The target is the phosphoribosyl-AMP cyclohydrolase of Corynebacterium jeikeium.

Target sequence: MSNTDSKTGPNTDPATCELDPAIAERVRFNADGLVPAIVQDITNGDVLMMAWMNDHALAHTLATKKGTYWSRSRQSYWIKGETSGHTQRVEEVRLDCDGDTVLLKIEQTGAACHTGNRTCFDADRLA

Starting binder and initial reference, a nanobody numbered sequentially along its chain: DVQLVESGGGLVQPGGSLRLSCAASESRFSRNMMAWYRQGPGEQRELVAVIFSSGGTSYADSVKGRFTISRDNAKNMVYLLMSNLRPEDTAVYYCNRLNRPPWGQGTQVTVSS

Modelled complex:
């Protein structure tokens, strides 16, 4: 009986987190059921990274205050920093004016990018 | 750009049942939340039921226990099974990807003795 002993603690499975329908109506998910999320350092305003969320990733982020994303390539959820310790504590979640982009204002522990850079935008300047 | 076509409405007596169907035009349907809305005469469209990407469901209090939303991703179909119908359920019913224009024509449900 897999769920009767599942006081899941702080790591609730994102797939079990259901988005408040009132919020869901305001978010314009794309045809793949995804919305882009811009992740911003609340302390200095830096844009740290961009990732994708489905309804459950957004719900889990709202419920746990952990940056939770959907990997298009792996077709699975991931919580930023669960392995590396470079975690994100979410302070604010906002929508853009059209509702088709999410802004997360977060406190970042360590580097936001798997390359080791503070942000995923540090490495390659085009102009 | 997903087209959604509602069907299955009709006239039914109080206490009766109906099953509404919603056909989707695209195979990516299974990745999306889907919902049923309804709009009564002179009223605003209201959310009735939601099915989430992973298959969980949520219902408006007014229909909880009487209505069931489900989906068949292989057929790109969403359903609303309505049981123990009441005159207050009389409305045009729409399926949608959560308040995403354009809306379909809907399907009329009339509950009358």

Every structure and binding outcome described here is computed, not measured, so experiments could disagree.

The S54K + G56H + R97E variant is dropped: it is predicted to bind the target far worse than the reference. Two of the mutations lie in CDR2 and the third in CDR3. In the reference, the side chain of binder Ser54 hydrogen-bonds to the backbone of target Ala15 and to target His56, and its backbone also bonds to His56. Gly56 and Arg97 make only marginal contact, with target Glu18 and with target Asn30 and Ala31 respectively. The model finds no dependable placement for any of the three new residues. Lysine and histidine are much bulkier than serine and glycine, so crowding is a possible cause, but the three effects cannot be separated.

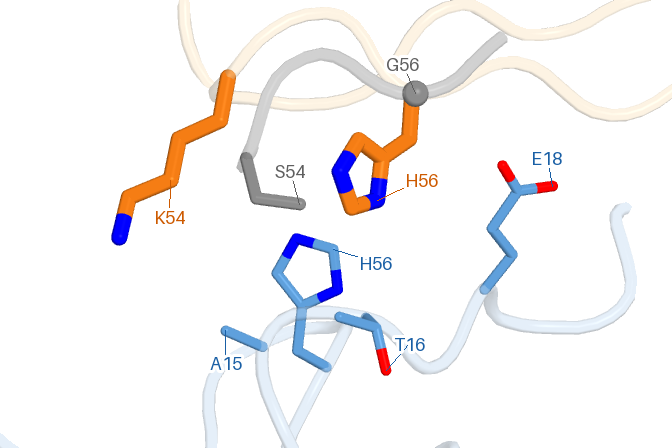
Binder mutations S54K and G56H near target residues Ala15, Thr16, Glu18 and His56, with the old side chains in gray, the new ones in orange and the target's residues in blue. In every panel, a dashed line is a polar contact in that particular model; the text goes by what most predictions agree on, which may be fewer bonds.

The binding call for R28I + L98I against the target is a large predicted loss, and the reference stays in place. Binder Arg28, in CDR1, forms a salt bridge with target Asp32; Ile28 keeps no steady contact with the target. In CDR3, Ile98 still packs against target Ala24 and Glu25, just as Leu98 does. Elsewhere, binder Tyr37 no longer packs on Glu25. A greasy side chain probably suits a position beside an acid poorly, though the pairing leaves the share of each mutation open.

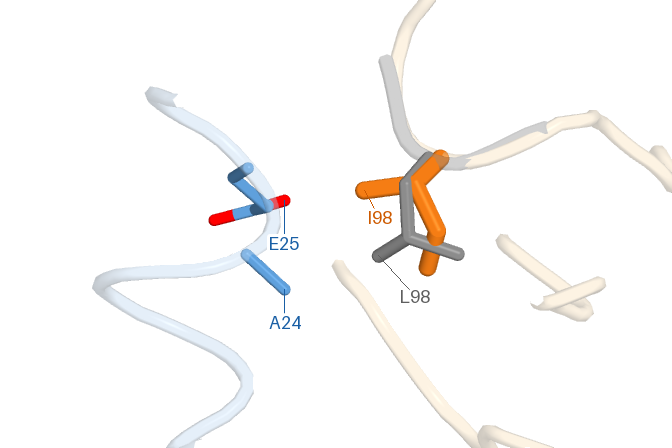
Binder mutation L98I beside target residues Ala24 and Glu25.

Modeling suggests that, upon R100Q, the binder gains affinity for the target, and this candidate becomes the reference. Position 100 is in CDR3. Arg100 packs against target Arg28, a residue of like charge, while its side chain hydrogen-bonds to the backbone of target Phe29. Gln100 bonds instead to the backbone of target Val27. Binder Leu47 now packs on target Pro21, while binder Met33 gives up its contact with Phe29. The likely benefit is the removal of repulsion between two arginines: glutamine can still hydrogen-bond but carries no charge. As the only mutation here, R100Q accounts for the whole predicted gain.

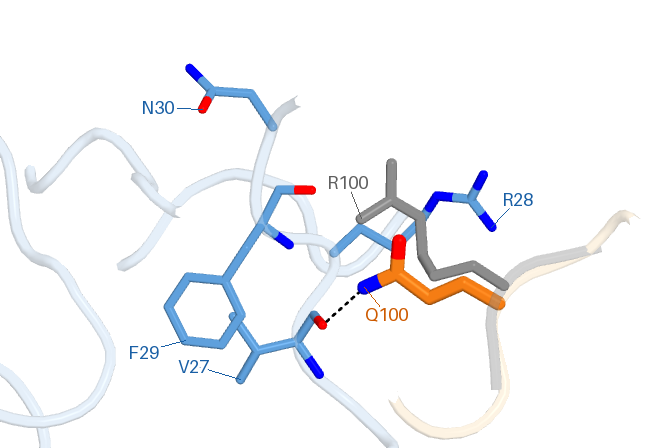
Binder mutation R100Q near target residues Val27, Arg28, Phe29 and Asn30.

The S54G + N99R variant is set aside, since it is predicted to bind the target worse than the reference. In CDR2, Gly54 has no side chain to bond with target Ala15 or His56, but its backbone bond to His56 survives. In CDR3, Arg99 keeps the packing of Asn99 on target Glu25 and adds a salt bridge to that acid. The new salt bridge evidently does not rescue the candidate. Binder Phe52 also stops packing on His56, and losing that aromatic contact may contribute. Which mutation does the harm remains unknown.

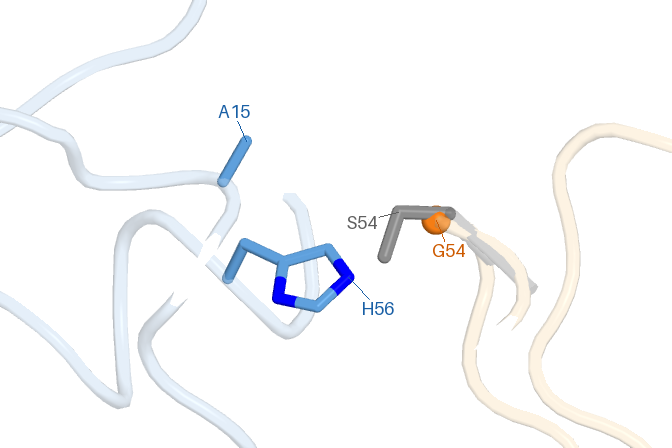
Binder mutation S54G near target residues Ala15 and His56.

The binding call for S54K + N99T against the target is a large loss by prediction, so the reference does not change. Lys54 retains the backbone hydrogen bond to target His56 and packs on that residue, but the side-chain bonds of Ser54 to Ala15 and His56 disappear. Thr99 still packs on target Glu25 and now hydrogen-bonds to its backbone. As local contacts at position 99 are kept and even extended, they do not explain the result. Binder Phe52 again loses His56, perhaps part of the cost, though the two mutations cannot be told apart.

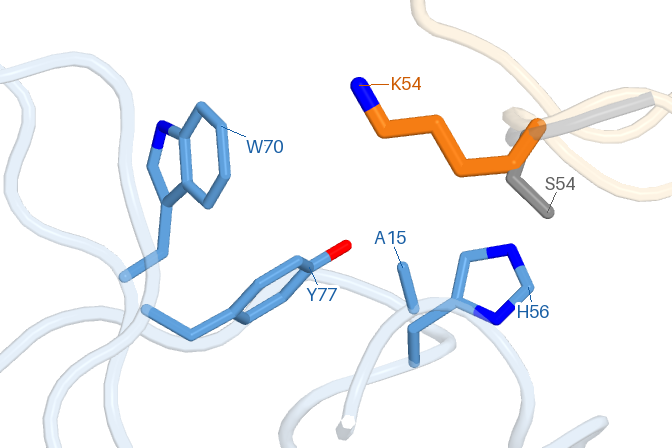
Binder mutation S54K near target residues Ala15, His56, Trp70 and Tyr77.

Modeling suggests that, upon R31K + N99R + P101D, the binder roughly retains its affinity for the target; with no gain, the reference is kept. In CDR1, Arg31 forms a salt bridge with target Asp32, whereas Lys31 packs on that acid and hydrogen-bonds to target Gln75. In CDR3, Arg99 adds a salt bridge to the packing on target Glu25, and Asp101 loses the slight contact that Pro101 has with target Arg28. Lysine preserves the positive charge near Asp32, which may help explain why little changes. Gains and losses among the three could also cancel.

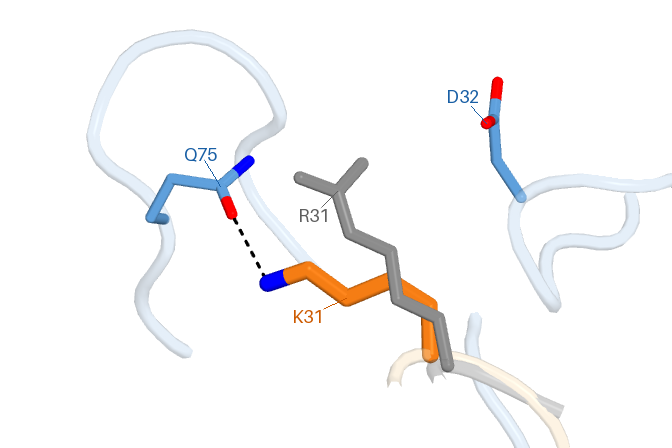
Binder mutation R31K near target residues Asp32 and Gln75.

The F52I + S54V + N99Y variant is rejected, with far weaker predicted binding than the reference. Phe52 and Ser54 sit in CDR2, Asn99 in CDR3. In the reference, Phe52 packs on target Glu18, Leu19 and His56; Ser54 makes its hydrogen bonds to Ala15 and His56; and Asn99 packs on Glu25. None of the replacements can be placed reliably, so there are no new contacts to interpret. Isoleucine lacks the flat aromatic face of phenylalanine, which may matter here, but the combination does not isolate it.

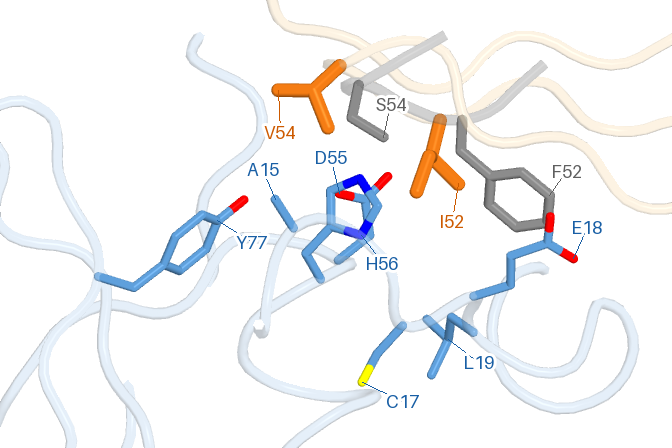
Binder mutations F52I and S54V near target residues Ala15, Cys17, Glu18, Leu19, Asp55, His56 and Tyr77.

The binding call for S54G + L98M against the target is a predicted gain, and both mutations are carried into the new reference. Gly54 gives up the side-chain bonds of Ser54 to target Ala15 and His56 but keeps the backbone bond to His56. In CDR3, Met98 packs on target Pro21, where Leu98 packs on Ala24 and Glu25; binder Leu47 leaves Pro21. Methionine is longer and more flexible than leucine, which may let it use this surface better. The pair shows that the Ser54 side chain can be spared in this setting, not that its removal helps.

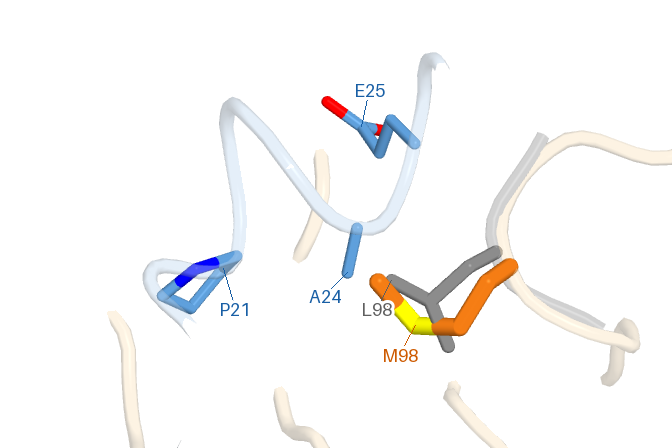
Binder mutation L98M near target residues Pro21, Ala24 and Glu25.

Modeling suggests that, upon R28T + R31K + S58Q, the binder gains affinity for the target, and the triple mutant becomes the reference. In CDR1, Thr28 exchanges the salt bridge of Arg28 with target Asp32 for packing on target Ala31. Lys31 keeps both the packing and the salt bridge that Arg31 has with Asp32. In CDR2, Ser58 only grazes target Pro21, while Gln58 hydrogen-bonds to target Glu18. Binder Asn32 also gains a side-chain bond to the backbone of target Asn30, and binder Met98 now packs on Glu25. The longer polar side chain at position 58 is a plausible contributor, but the gain belongs to the set.

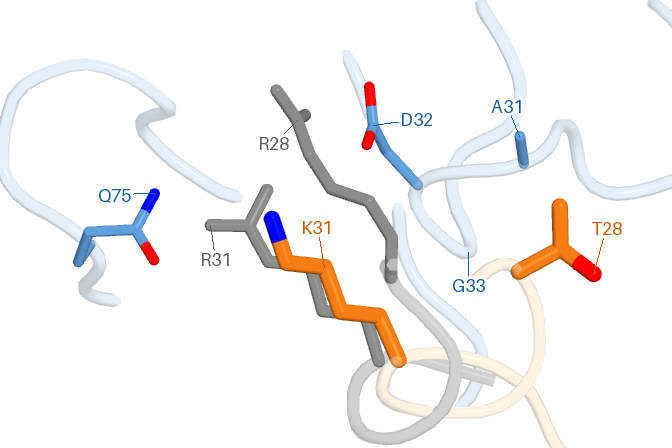
Binder mutations R28T and R31K near target residues Ala31, Asp32, Gly33 and Gln75.

The T57S variant brings no clear gain or loss: its predicted binding is about the same, and the reference stands. Position 57, in CDR2, lies at the margin of the interface, where threonine has only slight contact with target Glu18. Serine has the same. The two residues are both small and polar, and with so little contact at stake a neutral result is unsurprising.

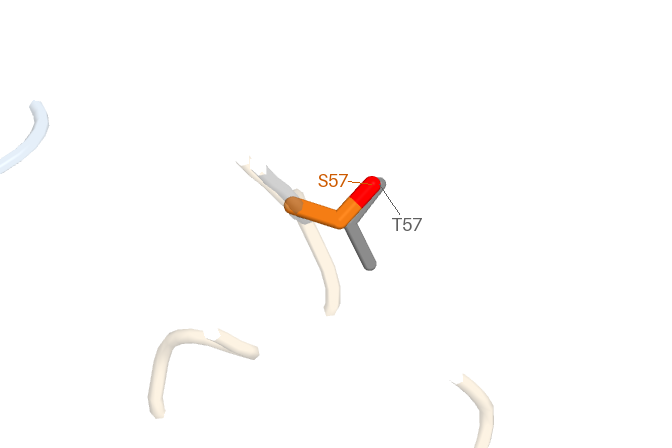
Binder mutation T57S, with no target residue close enough to be drawn.

The binding call for K31S + F52Y + S53A against the target is a loss, as modelled, and the reference is retained. In CDR1, Ser31 still packs on target Asp32 but has no charge for a salt bridge. In CDR2, Tyr52 keeps target Glu18 and Leu19 and adds a side-chain bond to the backbone of Leu19, yet loses His56. Ala53 loses both hydrogen bonds that Ser53 makes to target Asp55, one from its backbone and one from its side chain. Nearby, Gly54 loses its bond to His56, and Gln58 trades its bond to Glu18 for packing on Pro21. The loss of charge and polar groups beside acids is a likely burden, shared in unknown proportions.

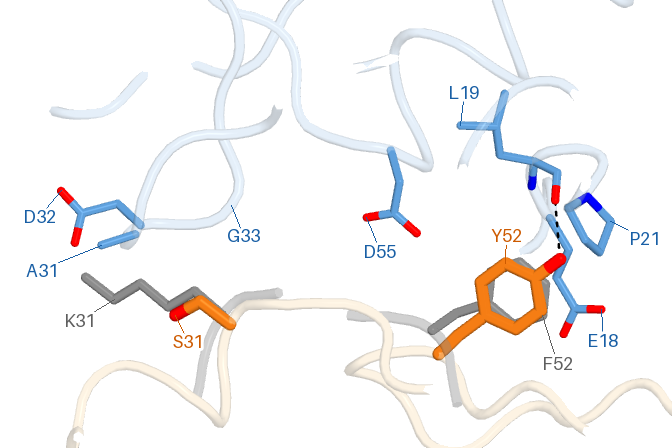
Binder mutations K31S and F52Y near target residues Glu18, Leu19, Pro21, Ala31, Asp32, Gly33 and Asp55.

Modeling suggests that, upon R97M + N99Y, the binder loses much of its affinity for the target, and the reference remains. Both positions are in CDR3. The side chain of Arg97 hydrogen-bonds to the backbone of target Phe29, while Met97 makes no steady contact. Tyr99 still packs on target Glu25, as Asn99 does. Binder Gln100 also stops packing on target Arg28. Methionine cannot replace the polar, charged end of arginine, which may account for part of the loss; the effect of Tyr99 is not isolated.

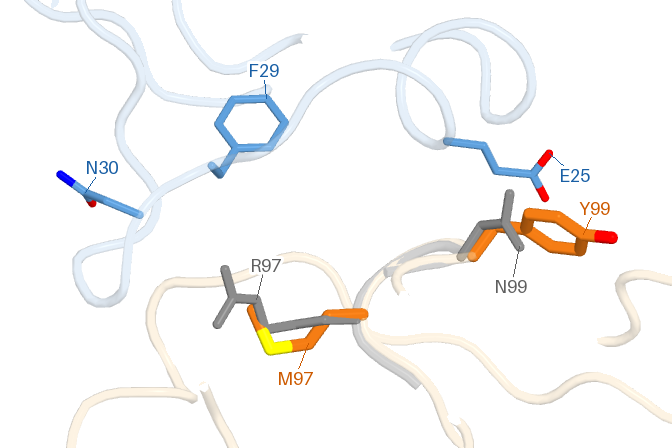
Binder mutations R97M and N99Y near target residues Glu25, Phe29 and Asn30.

The K31H + N32H + M98K variant is discarded, as its predicted binding falls far below that of the reference. In CDR1, Lys31 holds target Asp32 through a salt bridge, and the side chain of Asn32 hydrogen-bonds to the backbone of target Asn30 and Ala31. In CDR3, Met98 packs on target Pro21, Ala24 and Glu25. The model does not settle on a trustworthy position for any replacement. Lysine at 98 would bring a charge to a spot where an uncharged side chain packs on proline and alanine, a possible penalty, but three simultaneous mutations leave the cause uncertain.

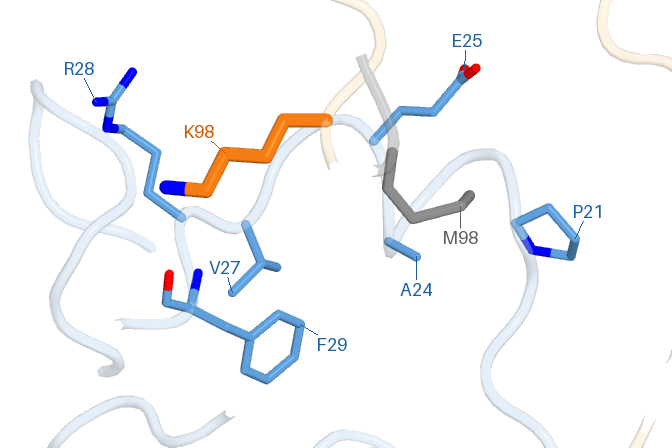
Binder mutation M98K, laid onto the earlier design's pose, near target residues Pro21, Ala24, Glu25, Val27, Arg28 and Phe29.

The binding call for K31F + G56Y + N99L against the target is a large predicted loss, leaving the reference as it was. These mutations fall in CDR1, CDR2 and CDR3 respectively. Lys31 has its salt bridge with target Asp32, Gly56 only brushes target Glu18, and Asn99 packs on target Glu25. No reliable arrangement emerges for the three new side chains. Phenylalanine cannot supply the positive charge that Lys31 offers to Asp32, a reasonable partial explanation, although the other two mutations may also do harm.

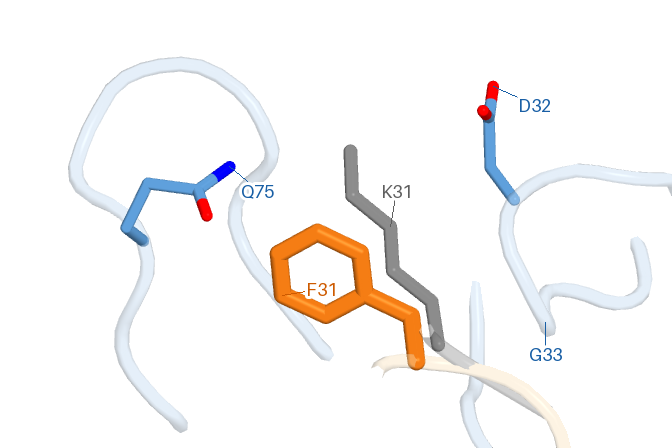
Binder mutation K31F near target residues Asp32, Gly33 and Gln75.

Modeling suggests that, upon Q58S + M98A, the binder loses a large part of its affinity for the target, so the reference holds. In CDR2, Ser58 returns to a faint contact with target Pro21 and lacks the hydrogen bond between Gln58 and target Glu18. In CDR3, Ala98 packs only on target Ala24, while Met98 also covers Pro21 and Glu25. Binder Asn32 loses its bond to the backbone of target Asn30. Both new side chains are shorter and probably reach too little of the surface, but their separate costs are unknown.

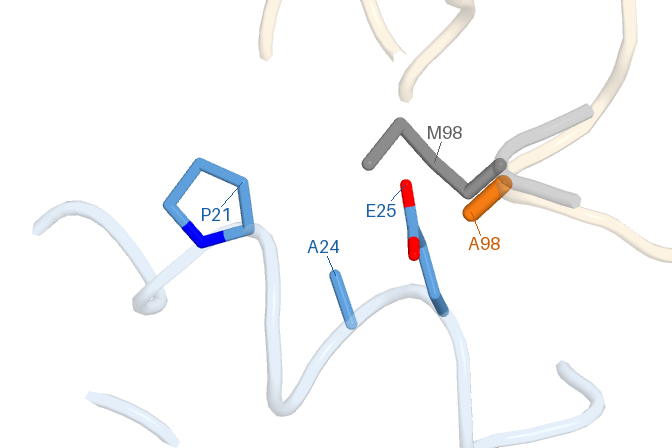
Binder mutation M98A near target residues Pro21, Ala24 and Glu25.

The K31H + F52P variant is not kept, because it is predicted to bind the target far worse than the reference. In CDR1, His31 packs on target Asp32 without the salt bridge of Lys31. In CDR2, Pro52 touches only target His56, whereas Phe52 also packs on Glu18 and Leu19. Gln58 loses its bond to Glu18, while gaining a side-chain bond to the backbone of Leu19 and packing on Pro21. Proline is smaller than phenylalanine and not aromatic, which fits the reduced packing, though K31H may share the blame.

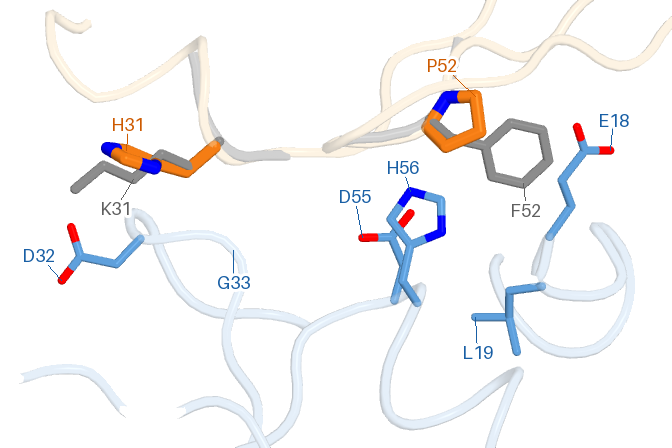
Binder mutations K31H and F52P near target residues Glu18, Leu19, Asp32, Gly33, Asp55 and His56.

The binding call for G56P against the target is no real change, according to the prediction, and the reference is not replaced. Gly56, in CDR2, barely meets target Glu18. Pro56 packs on both Glu18 and His56, yet these additional contacts bring no clear predicted benefit. The contacts alone do not explain why; a small gain in packing may be offset by a cost they do not show.

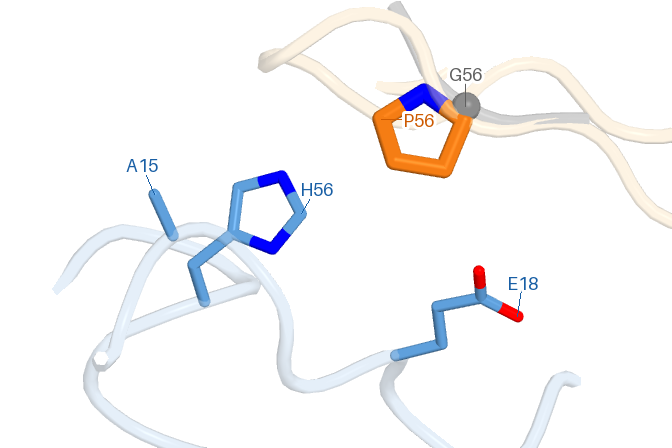
Binder mutation G56P near target residues Ala15, Glu18 and His56.

Modeling suggests that, upon T57H, the binder retains about the same affinity for the target, and the reference is again unchanged. Histidine is larger than threonine and aromatic, but at this CDR2 position it has the same faint contact with target Glu18. The added size seems to find nothing to pack against, which is consistent with the neutral outcome.

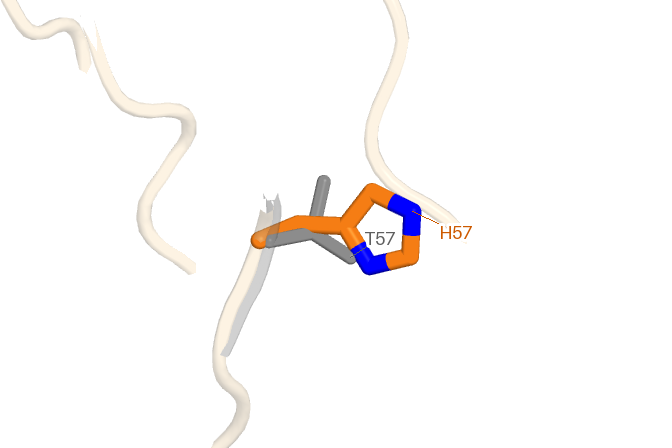
Binder mutation T57H, with no target residue close enough to be drawn.

The overall best design is therefore the reference established by R28T + R31K + S58Q, which also carries R100Q, S54G and L98M. It is predicted to bind far better than the starting nanobody.

Best design: DVQLVESGGGLVQPGGSLRLSCAASESTFSKNMMAWYRQGPGEQRELVAVIFSGGGTQYADSVKGRFTISRDNAKNMVYLLMSNLRPEDTAVYYCNRMNQPPWGQGTQVTVSS

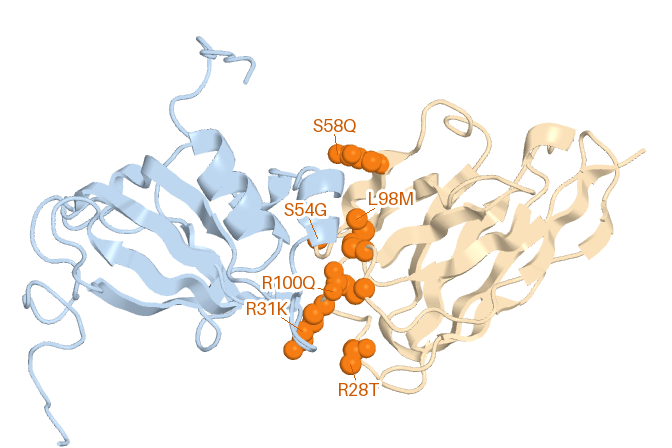
The whole complex of the best design, with the target in pale blue, the binder in pale orange and the side chains that differ from the start shown as orange spheres.

What the predictions favor for this target is a binder that matches an acidic, partly nonpolar surface. In CDR1, position 31 calls for a positive charge facing target Asp32: lysine serves, while serine, histidine and phenylalanine appear only in losing combinations. Threonine is acceptable at position 28, so a second positive charge there is not essential. Asn32 contributes side-chain bonds to the target's backbone at Asn30 and Ala31.

In CDR2, position 52 favors phenylalanine, packed on Glu18, Leu19 and His56; isoleucine, tyrosine and proline all occur in weaker candidates. Ser53 bonds to Asp55 and is best left alone. Position 54 can be glycine, which keeps a backbone bond to His56, whereas lysine and valine there accompany large losses. Glutamine at 58 can reach Glu18. Positions 56 and 57 offer little: G56P, T57S and T57H are each neutral alone.

In CDR3, position 98 wants a flexible, nonpolar side chain such as methionine over Pro21, Ala24 and Glu25, and alanine, lysine and isoleucine are poor prospects. Arg97 is worth keeping for its bond to the backbone of Phe29. Asn99 is a sound default beside Glu25, since no replacement improves on it, even when arginine adds a salt bridge. The clearest lesson is at position 100, where R100Q alone brings a gain: use an uncharged polar side chain, and avoid placing a positive charge against the target's Arg28. Most other lessons rest on mutations made together and should be held more loosely.